Reading an antibody interface on a DUF2199 protein

The surface our binder covers is mostly loop, bordered by strand and a little helix, with aromatic side chains lying among acidic ones. It belongs to a DUF2199 domain-containing protein from Mucilaginibacter, and the binder is an antibody Fv. Nobody has measured binding here: every structure and outcome is a computed prediction.

The target: MGAFNILKTEIPCINCNKLFPVEIQFKFGFKRQLKYQLYEKIIRTDGEDKGKGDIGAPNLPAVNVYGIAENAVCPYCSFFNPEEFDIRVEYDVLKKVNVMKDYQRYLSGNEGNYYEI

The starting binder: VH: EVQLQESGPSLVKPSQTLSLTCSVTGDSVSKGTWSWIRKFPGNKLEYMGYILQDGKIVYHPSLKSRISITRDTSKNQYYLQLNSVTTEDTATYYCARIQRNYWGQGTSVTVSS VL: DIVLTQSPATLSVTPGDSVSLSCRASQSVITQLHWYQQKSHESPRLLIKYASLRASGIPSRFSGSGSGTDFTLSINSVETEDFGMYFCQQLVSAPLTFGGGTKLEIK

The two are predicted to dock like this:
């Protein structure tokens, strides 16, 4: 799966409460395995093909983007944390990450990659 | 597409070692957590153990003295050894990446003299 | 070990009935509980993850609820393909454990 971006962040382990690093894969914006931190703006294509290969229209007011971690086992207590996330993106800025609570909203379109709030 | 396939003997004698291989295609055994599960006659499931992404291994305590799980990332395989088997080890054995819902088809192993 | 107790052991129903299957944990598993279906001669099939999140491709007649120690899998209007074994599984602490299963069978 080479056509995704990566959000590098920390999440608290639901068992021991220690923050640990995760890499969350998502498909939104220009998808070339770009690496992001929270509060960064999603990169979009420019020029004559503006937006053509990109996922999602630019600068949507608020969306949840589907995210999946390759591994979310706590390195401190070996607890299996959830691997699926809602990534909140507002005006193309990565705002926050929450454990996914409603997968069904992603089934309504956009190939399961995001939904508008 | 990810595929997992168990291979090994279908019949093992008591006191011998059961050795199984899980061959994985479409995913890397160096990423995520890879498990061995067995289903006994009577439809009871047991999580035998797993190997974590960093190579750390966790075993079911009841099996800890006689189980070994290893992997070979160059072959994209991981393995189960169960020593000193008895007829109570007769089961269908599955390899799996549980959190992604990838399962092998299962291999039936009978322990009988 | 966290023991998961499933009840009833067997549930006999007619297609079209609605049913609930129970899974009770010996200590809190928060919401770290999955539900699986297993039909004869097949590998387990994930139905519900994290207590209430329906897995991809699972019909809407399946739903899950609960947190802590008490969990329920509900099937609205059972269909003939739904008969088989149902297992819960906790992902909180090693060893990871399964419930003893509930057999859903035709009446």
């Amino acid at each position: 799966m080479g056509a995704f971006n990566i959000l590098k962040t920390e999440i608290p382990c639901i068992n021991c409460n220690k923050l640990f690093p995760v890499e969350i894969q998502f498909k939104f914006g220009f998808k070339r395995q770009l690496k992001y931190q929270l509060y960064e703006k999603i990169i979009r294509t420019d020029g004559e093909d503006k937006g053509k290969g990109d996922i999602g229209a630019p600068n949507l007011p608020a969306v949840n983007v589907y995210g999946i971690a390759e591994n979310a086992v706590c390195p401190y207590c070996s607890f299996f944390n959830p691997e699926e996330f809602d990534i909140r993106v507002e005006y193309d800025v990565l705002k926050k990450v929450n454990v996914m609570k409603d997968y069904q909203r992603y089934l309504s379109g956009n190939e399961g990659n995001y939904y508008e709030i | 597409e990810v595929q997992l396939q168990e291979s090994g003997p279908s019949l093992v004698k008591p006191s011998q070692t059961l050795s199984l291989t899980c061959s994985v295609t479409g995913d890397s055994v160096s990423k995520g957590t890879w498990s061995w599960i067995r289903k006994f006659p009577g439809n009871k499931l047991e999580y035998m153990g797993y190997i974590l992404q960093d190579g750390k291994i966790v075993y079911h305590p009841s099996l800890k003295s006689r189980i070994s799980i290893t992997r070979d990332t160059s072959k994209n395989q991981y393995y189960l050894q169960l020593n000193s088997v008895t007829t109570e080890d007769t089961a269908t054995y599955y390899c799996a990446r549980i959190q992604r819902n990838y399962w092998g088809q299962g291999t039936s192993v009978t322990v009988s003299s | 070990d966290i023991v998961l107790t499933q009840s009833p052991a067997t549930l006999s129903v007619t297609p079209g009935d609605s049913v609930s299957l129970s899974c009770r944990a010996s200590q809190s598993v928060i919401t770290q509980l999955h539900w699986y279906q297993q039909k004869s001669h097949e590998s387990p099939r994930l139905l519900i993850k994290y207590a209430s999140l329906r897995a991809s491709g699972i019909p809407s007649r399946f739903s899950g609820s609960g947190s802590g120690t008490d969990f329920t899998l509900s099937i609205n209007s059972v269909e003939t393909e739904d008969f088989g074994m149902y297992f819960c599984q906790q992902l909180v602490s090693a060893p990871l454990t399964f419930g003893g299963g509930t057999k859903l069978e035709i009446k």

H: and L: mark the binder's heavy and light chains, each numbered sequentially, and residues without a prefix are the target's. Each design is built on and compared with the best so far, the incumbent.

What is the binding consequence of H:K31A with L:S56M? Predicted binding is greatly reduced. In the starting design, H:K31 in CDR-H1 rests against E70, and L:S56 in CDR-L2 against Y103. Alanine removes a positive charge beside an acid, while methionine needs more room than serine. Either could hurt, but the model cannot place this variant reliably.

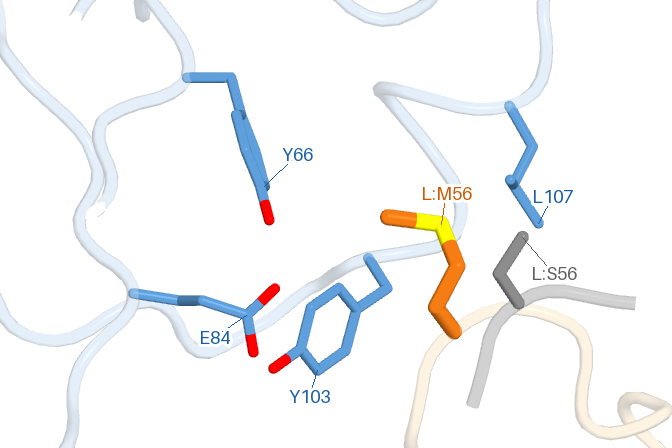
L:S56M near target Y66, E84 and Y103, with the old side chain gray, the new one orange and the target's residues blue. Dashes in these pictures mark polar contacts in a single prediction; the description keeps to bonds found in a majority of the models.

How does H:K56R with L:Q32N stack up against the incumbent? It is predicted to be ahead, and both replacements are carried forward. In CDR-H2, arginine only grazes S78, as lysine did. In CDR-L1, the shorter asparagine gives up I14 but keeps the packing on F79 and the hydrogen bond to the F80 backbone. These contacts do not explain the gain or tell us which replacement earns it.

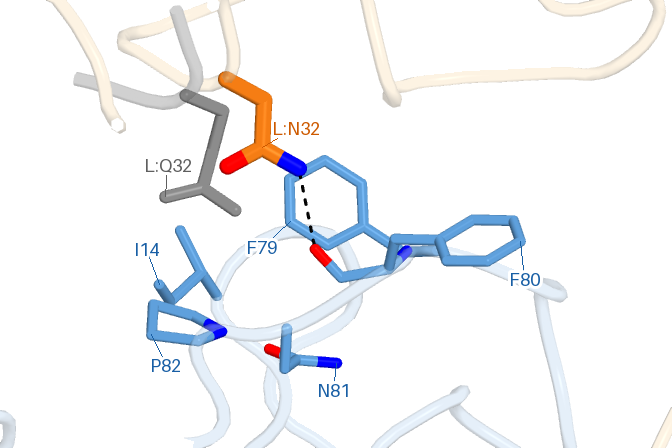
L:Q32N with target I14, F79 and F80.

Does H:Y50R with L:L91I improve recognition of the target? No, predicted recognition worsens sharply. H:Y50 in CDR-H2 and L:L91 in CDR-L3 both pack against F80. Arginine brings charge to a nonpolar ring and isoleucine branches closer to the backbone, so either may spoil the fit, though no dependable pose emerges.

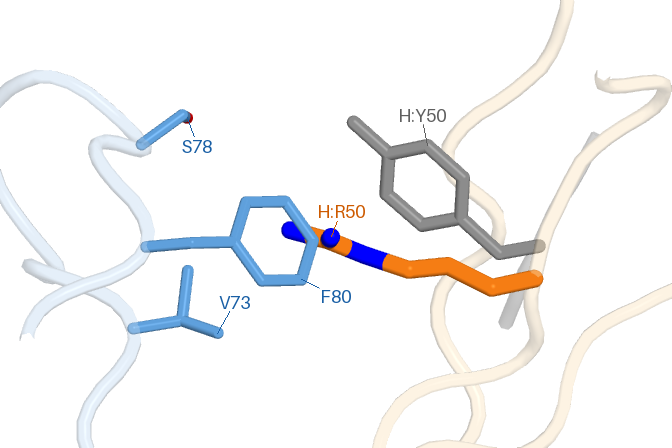
H:Y50R, laid onto the earlier design's pose, with target V73, S78 and F80.

What do L:A55L and L:V92E do to binding? They greatly weaken it in the prediction. L:A55 in CDR-L2 has no lasting target contact, while L:V92 in CDR-L3 lies against F79. A carboxylate is a poor partner for that ring, but the variant's placement is uncertain, and the bulkier leucine could also be responsible.

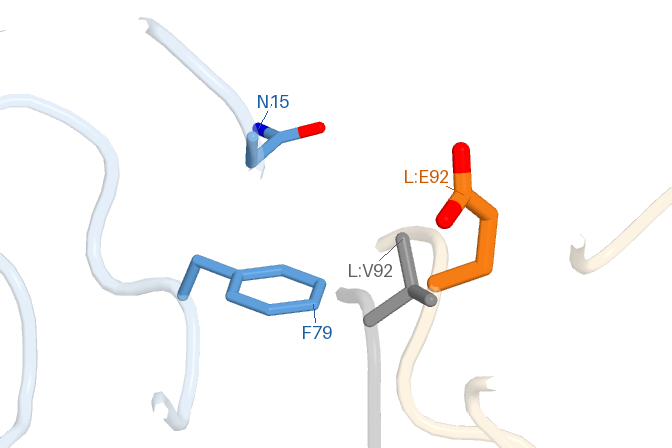
L:V92E beside target N15 and F79.

Where does H:R100N with L:S56G stand against the incumbent? Behind it, as modelled. H:R100 in CDR-H3 packs on I68, hydrogen-bonds to the A69 backbone and forms a salt bridge with E83. The short, neutral asparagine holds none of these, and glycine merely brushes Y103. H:I98 gains contact with F80, apparently too little compensation.

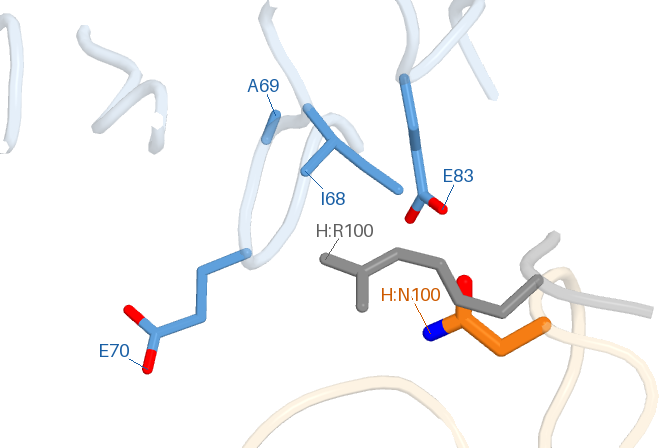
H:R100N with target I68, A69, E70 and E83.

Does L:Y50I give better recognition? No, it is predicted to be far worse. Isoleucine at this CDR-L2 position still touches P82, as tyrosine did, while H:Q99 loses its contact with F80. That is little change for so large a drop, though a flat ring may suit the proline better than a branched chain does.

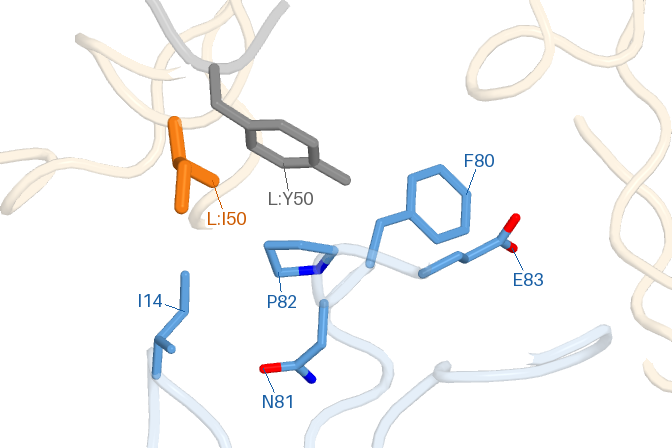
L:Y50I with target F80, N81 and P82.

What follows for binding from H:R100K alone? A large predicted loss. Lysine keeps the positive charge, yet the model finds no convincing arrangement for the complex. We can infer that charge is not enough: arginine's broad guanidinium group may be needed to reach both the A69 backbone and E83.

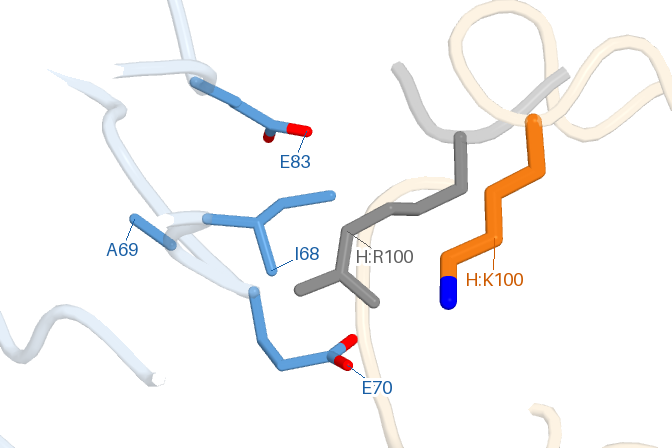
H:R100K with target I68, A69, E70 and E83.

How does H:Q99R with L:L96S compare with the incumbent? It falls behind in predicted binding. In CDR-H3, arginine preserves glutamine's packing on F80 and E83 and its hydrogen bond to the N81 backbone, and adds a salt bridge with E83. But serine in CDR-L3 abandons leucine's contact with F80, and H:R97 loses its hydrogen bond to the E70 backbone. A new salt bridge does not guarantee a better design.

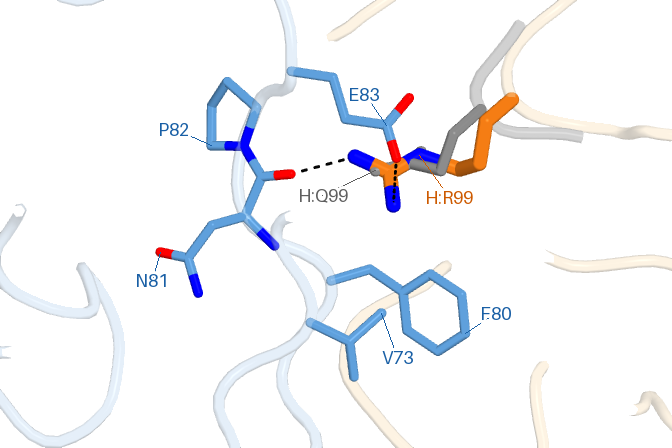
H:Q99R with target F80, N81 and E83.

Is recognition improved by H:Q99G? Yes, predicted recognition improves, and this design becomes the incumbent. Glycine surrenders glutamine's contacts, apart from a faint touch on E83. In exchange, H:I98 packs against F80, and L:Y50 hydrogen-bonds to the backbone of F80 and N81. Removing the side chain probably gives these neighbours the room or flexibility to settle onto the target's loop.

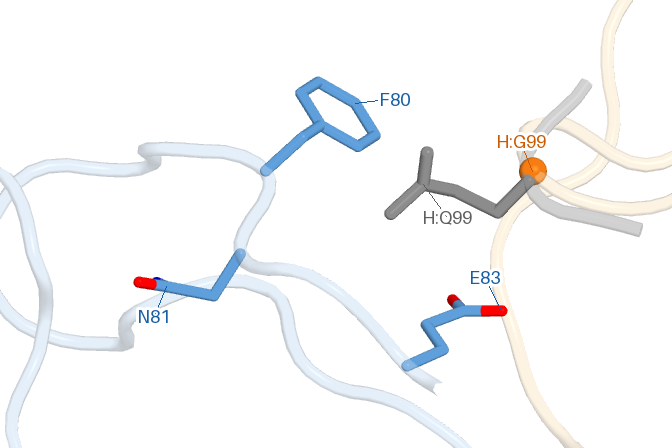
H:Q99G with target F80, N81 and E83.

What is the effect on binding of H:R100V with L:R54Y? Expected binding drops steeply. L:R54 in CDR-L2 only skims Y103 and Q104, whereas valine has neither the reach nor the polar groups to take over H:R100's bonds to A69 and E83. That makes valine the likelier cause, but we have no trustworthy pose to check.

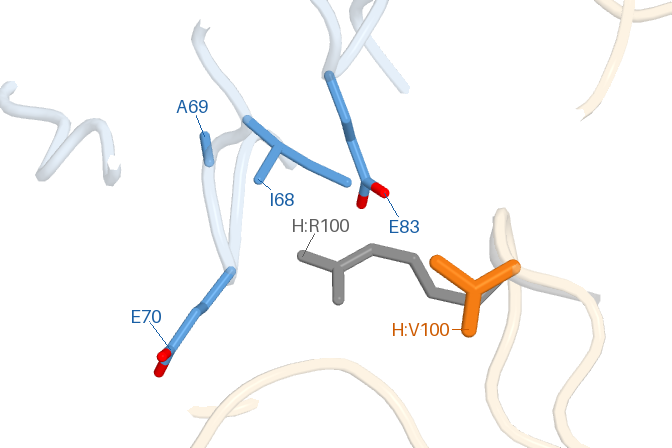
H:R100V with target I68, A69, E70 and E83.

How does L:I30H with L:Y50K fare against the incumbent? It is predicted to trail far behind. Histidine puts a more polar group where L:I30 in CDR-L1 meets F79. Lysine removes the tyrosine that now lies along N81 and P82 and bonds to the loop's backbone. With the binding geometry unresolved, either remains a suspect.

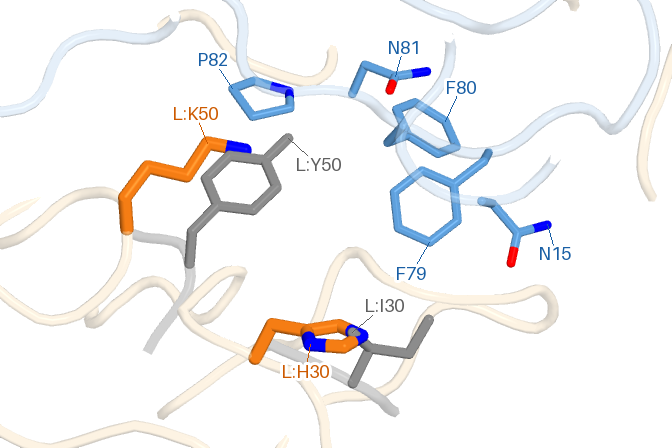
L:Y50K and L:I30H with target N15, F79, F80, N81 and P82.

Do H:I98Y and L:Y50V bring better recognition? No, the computed result is much worse. Tyrosine may crowd the space where H:I98 in CDR-H3 meets F80, and valine cannot supply L:Y50's side-chain hydrogen bonds. Both explanations are tentative, since the model settles on no clear pose.

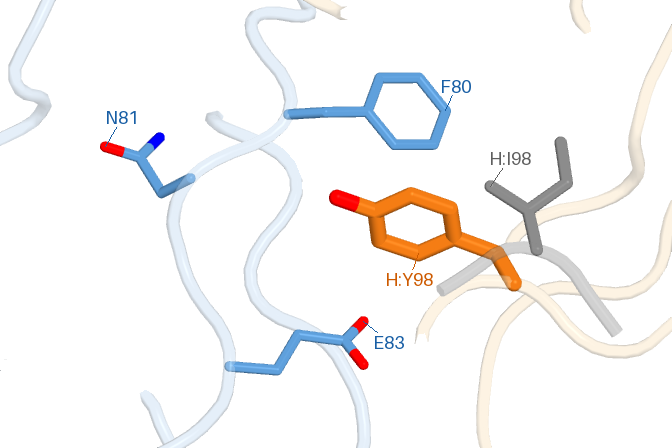
H:I98Y with target F80, N81 and E83.

What happens to binding with H:L52F and L:V92F? It is predicted to be enhanced, and both join the incumbent. In CDR-H2, H:L52 packed only on V73, while phenylalanine also reaches S78 and F80. L:F92 keeps valine's contact with F79, and L:Y50 gains packing on F80, although L:I30 lets go of F79. Broader aromatic cover of the loop plausibly helps, but we cannot divide the credit.

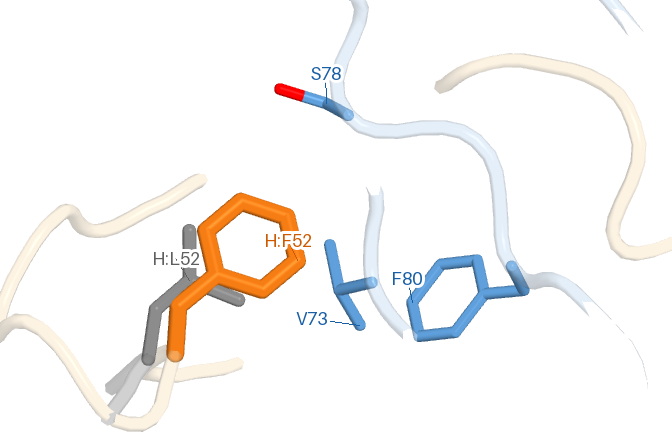
H:L52F with target V73, S78 and F80.

Where does L:Y50S with L:R54Y rank against the incumbent? Far behind it in the prediction. L:Y54 skims D102, Y103 and Q104 just as arginine did. Serine, however, loses tyrosine's hydrogen bonds and packing, and scarcely reaches P82. A hydroxyl seems of little use here without the ring that carries it to the target.

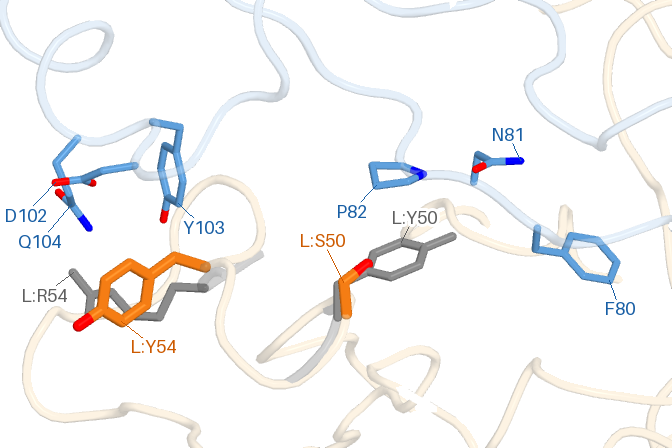
L:Y50S and L:R54Y with target F80, N81, P82, D102, Y103 and Q104.

Does H:R100A with L:Y50F strengthen recognition? No, modelled recognition is far poorer. Alanine leaves I68, A69 and E83 without arginine's contacts. Phenylalanine still packs on N81 and P82 but loses the packing on F80 and, lacking a hydroxyl, the backbone hydrogen bonds. Both losses probably matter, though this pair cannot separate them.

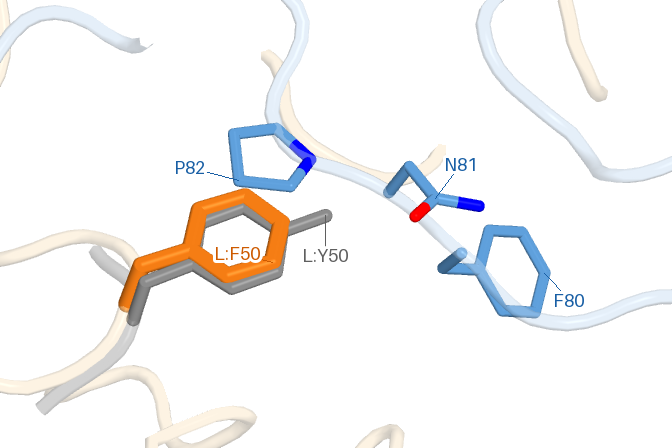
L:Y50F with target F80, N81 and P82.

What does L:L91R mean for binding? Predicted binding is reduced. Arginine packs on F80 as leucine did, but L:Y50 slips off F80 and L:L53 off M100. E70 trades its salt bridge with H:K31 for bridges with H:R97 and H:R100, and comes close to the like-charged H:D27. A charge in the nonpolar lining around F80 seems to shift the whole interface.

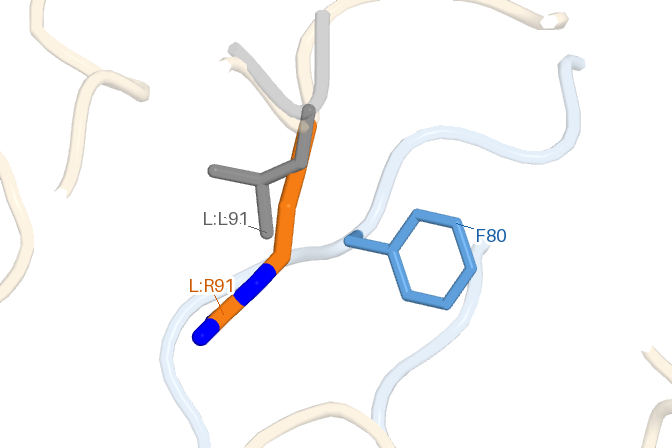
L:L91R against target F80.

The best design overall carries H:L52F, H:K56R, H:Q99G, L:Q32N and L:V92F. It is predicted to bind far better than the start, with a confidently modelled interface in which H:R56 now hydrogen-bonds to S78.

Its sequence: VH: EVQLQESGPSLVKPSQTLSLTCSVTGDSVSKGTWSWIRKFPGNKLEYMGYIFQDGRIVYHPSLKSRISITRDTSKNQYYLQLNSVTTEDTATYYCARIGRNYWGQGTSVTVSS VL: DIVLTQSPATLSVTPGDSVSLSCRASQSVITNLHWYQQKSHESPRLLIKYASLRASGIPSRFSGSGSGTDFTLSINSVETEDFGMYFCQQLFSAPLTFGGGTKLEIK

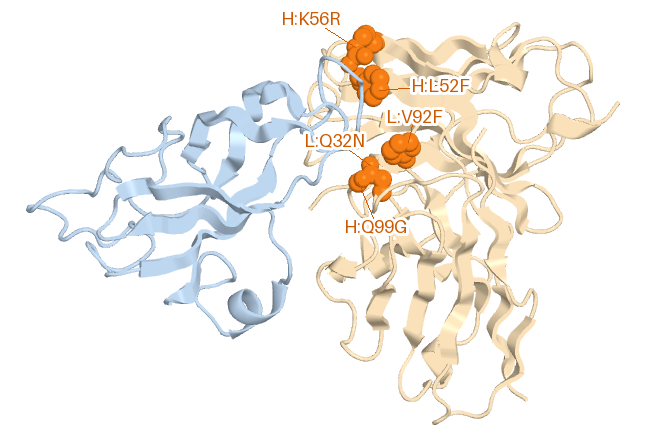
The whole final complex, with the target pale blue, the binder pale orange and the side chains that differ from the start as orange spheres.

So what does this target want? The predictions favor a largely nonpolar enclosure for F80, built from H:T33, H:Y50, H:F52, H:I98, L:L91 and L:L96, with L:F92 against F79. They favor hydrogen bonds to that loop's backbone from L:N32 and L:Y50, and glycine at H:99, which seems to let its neighbours close in. The acids are met by positive side chains: H:R100 at E83, H:K31 at E70 and the framework's L:K49 at E84.

The predictions argue against replacing arginine at H:100 or tyrosine at L:50. Every design that changes either loses ground, and each position has a single replacement that does so alone. Avoid charge at L:91 too and, on the weaker evidence of paired replacements, at the other positions that cover F79 and F80.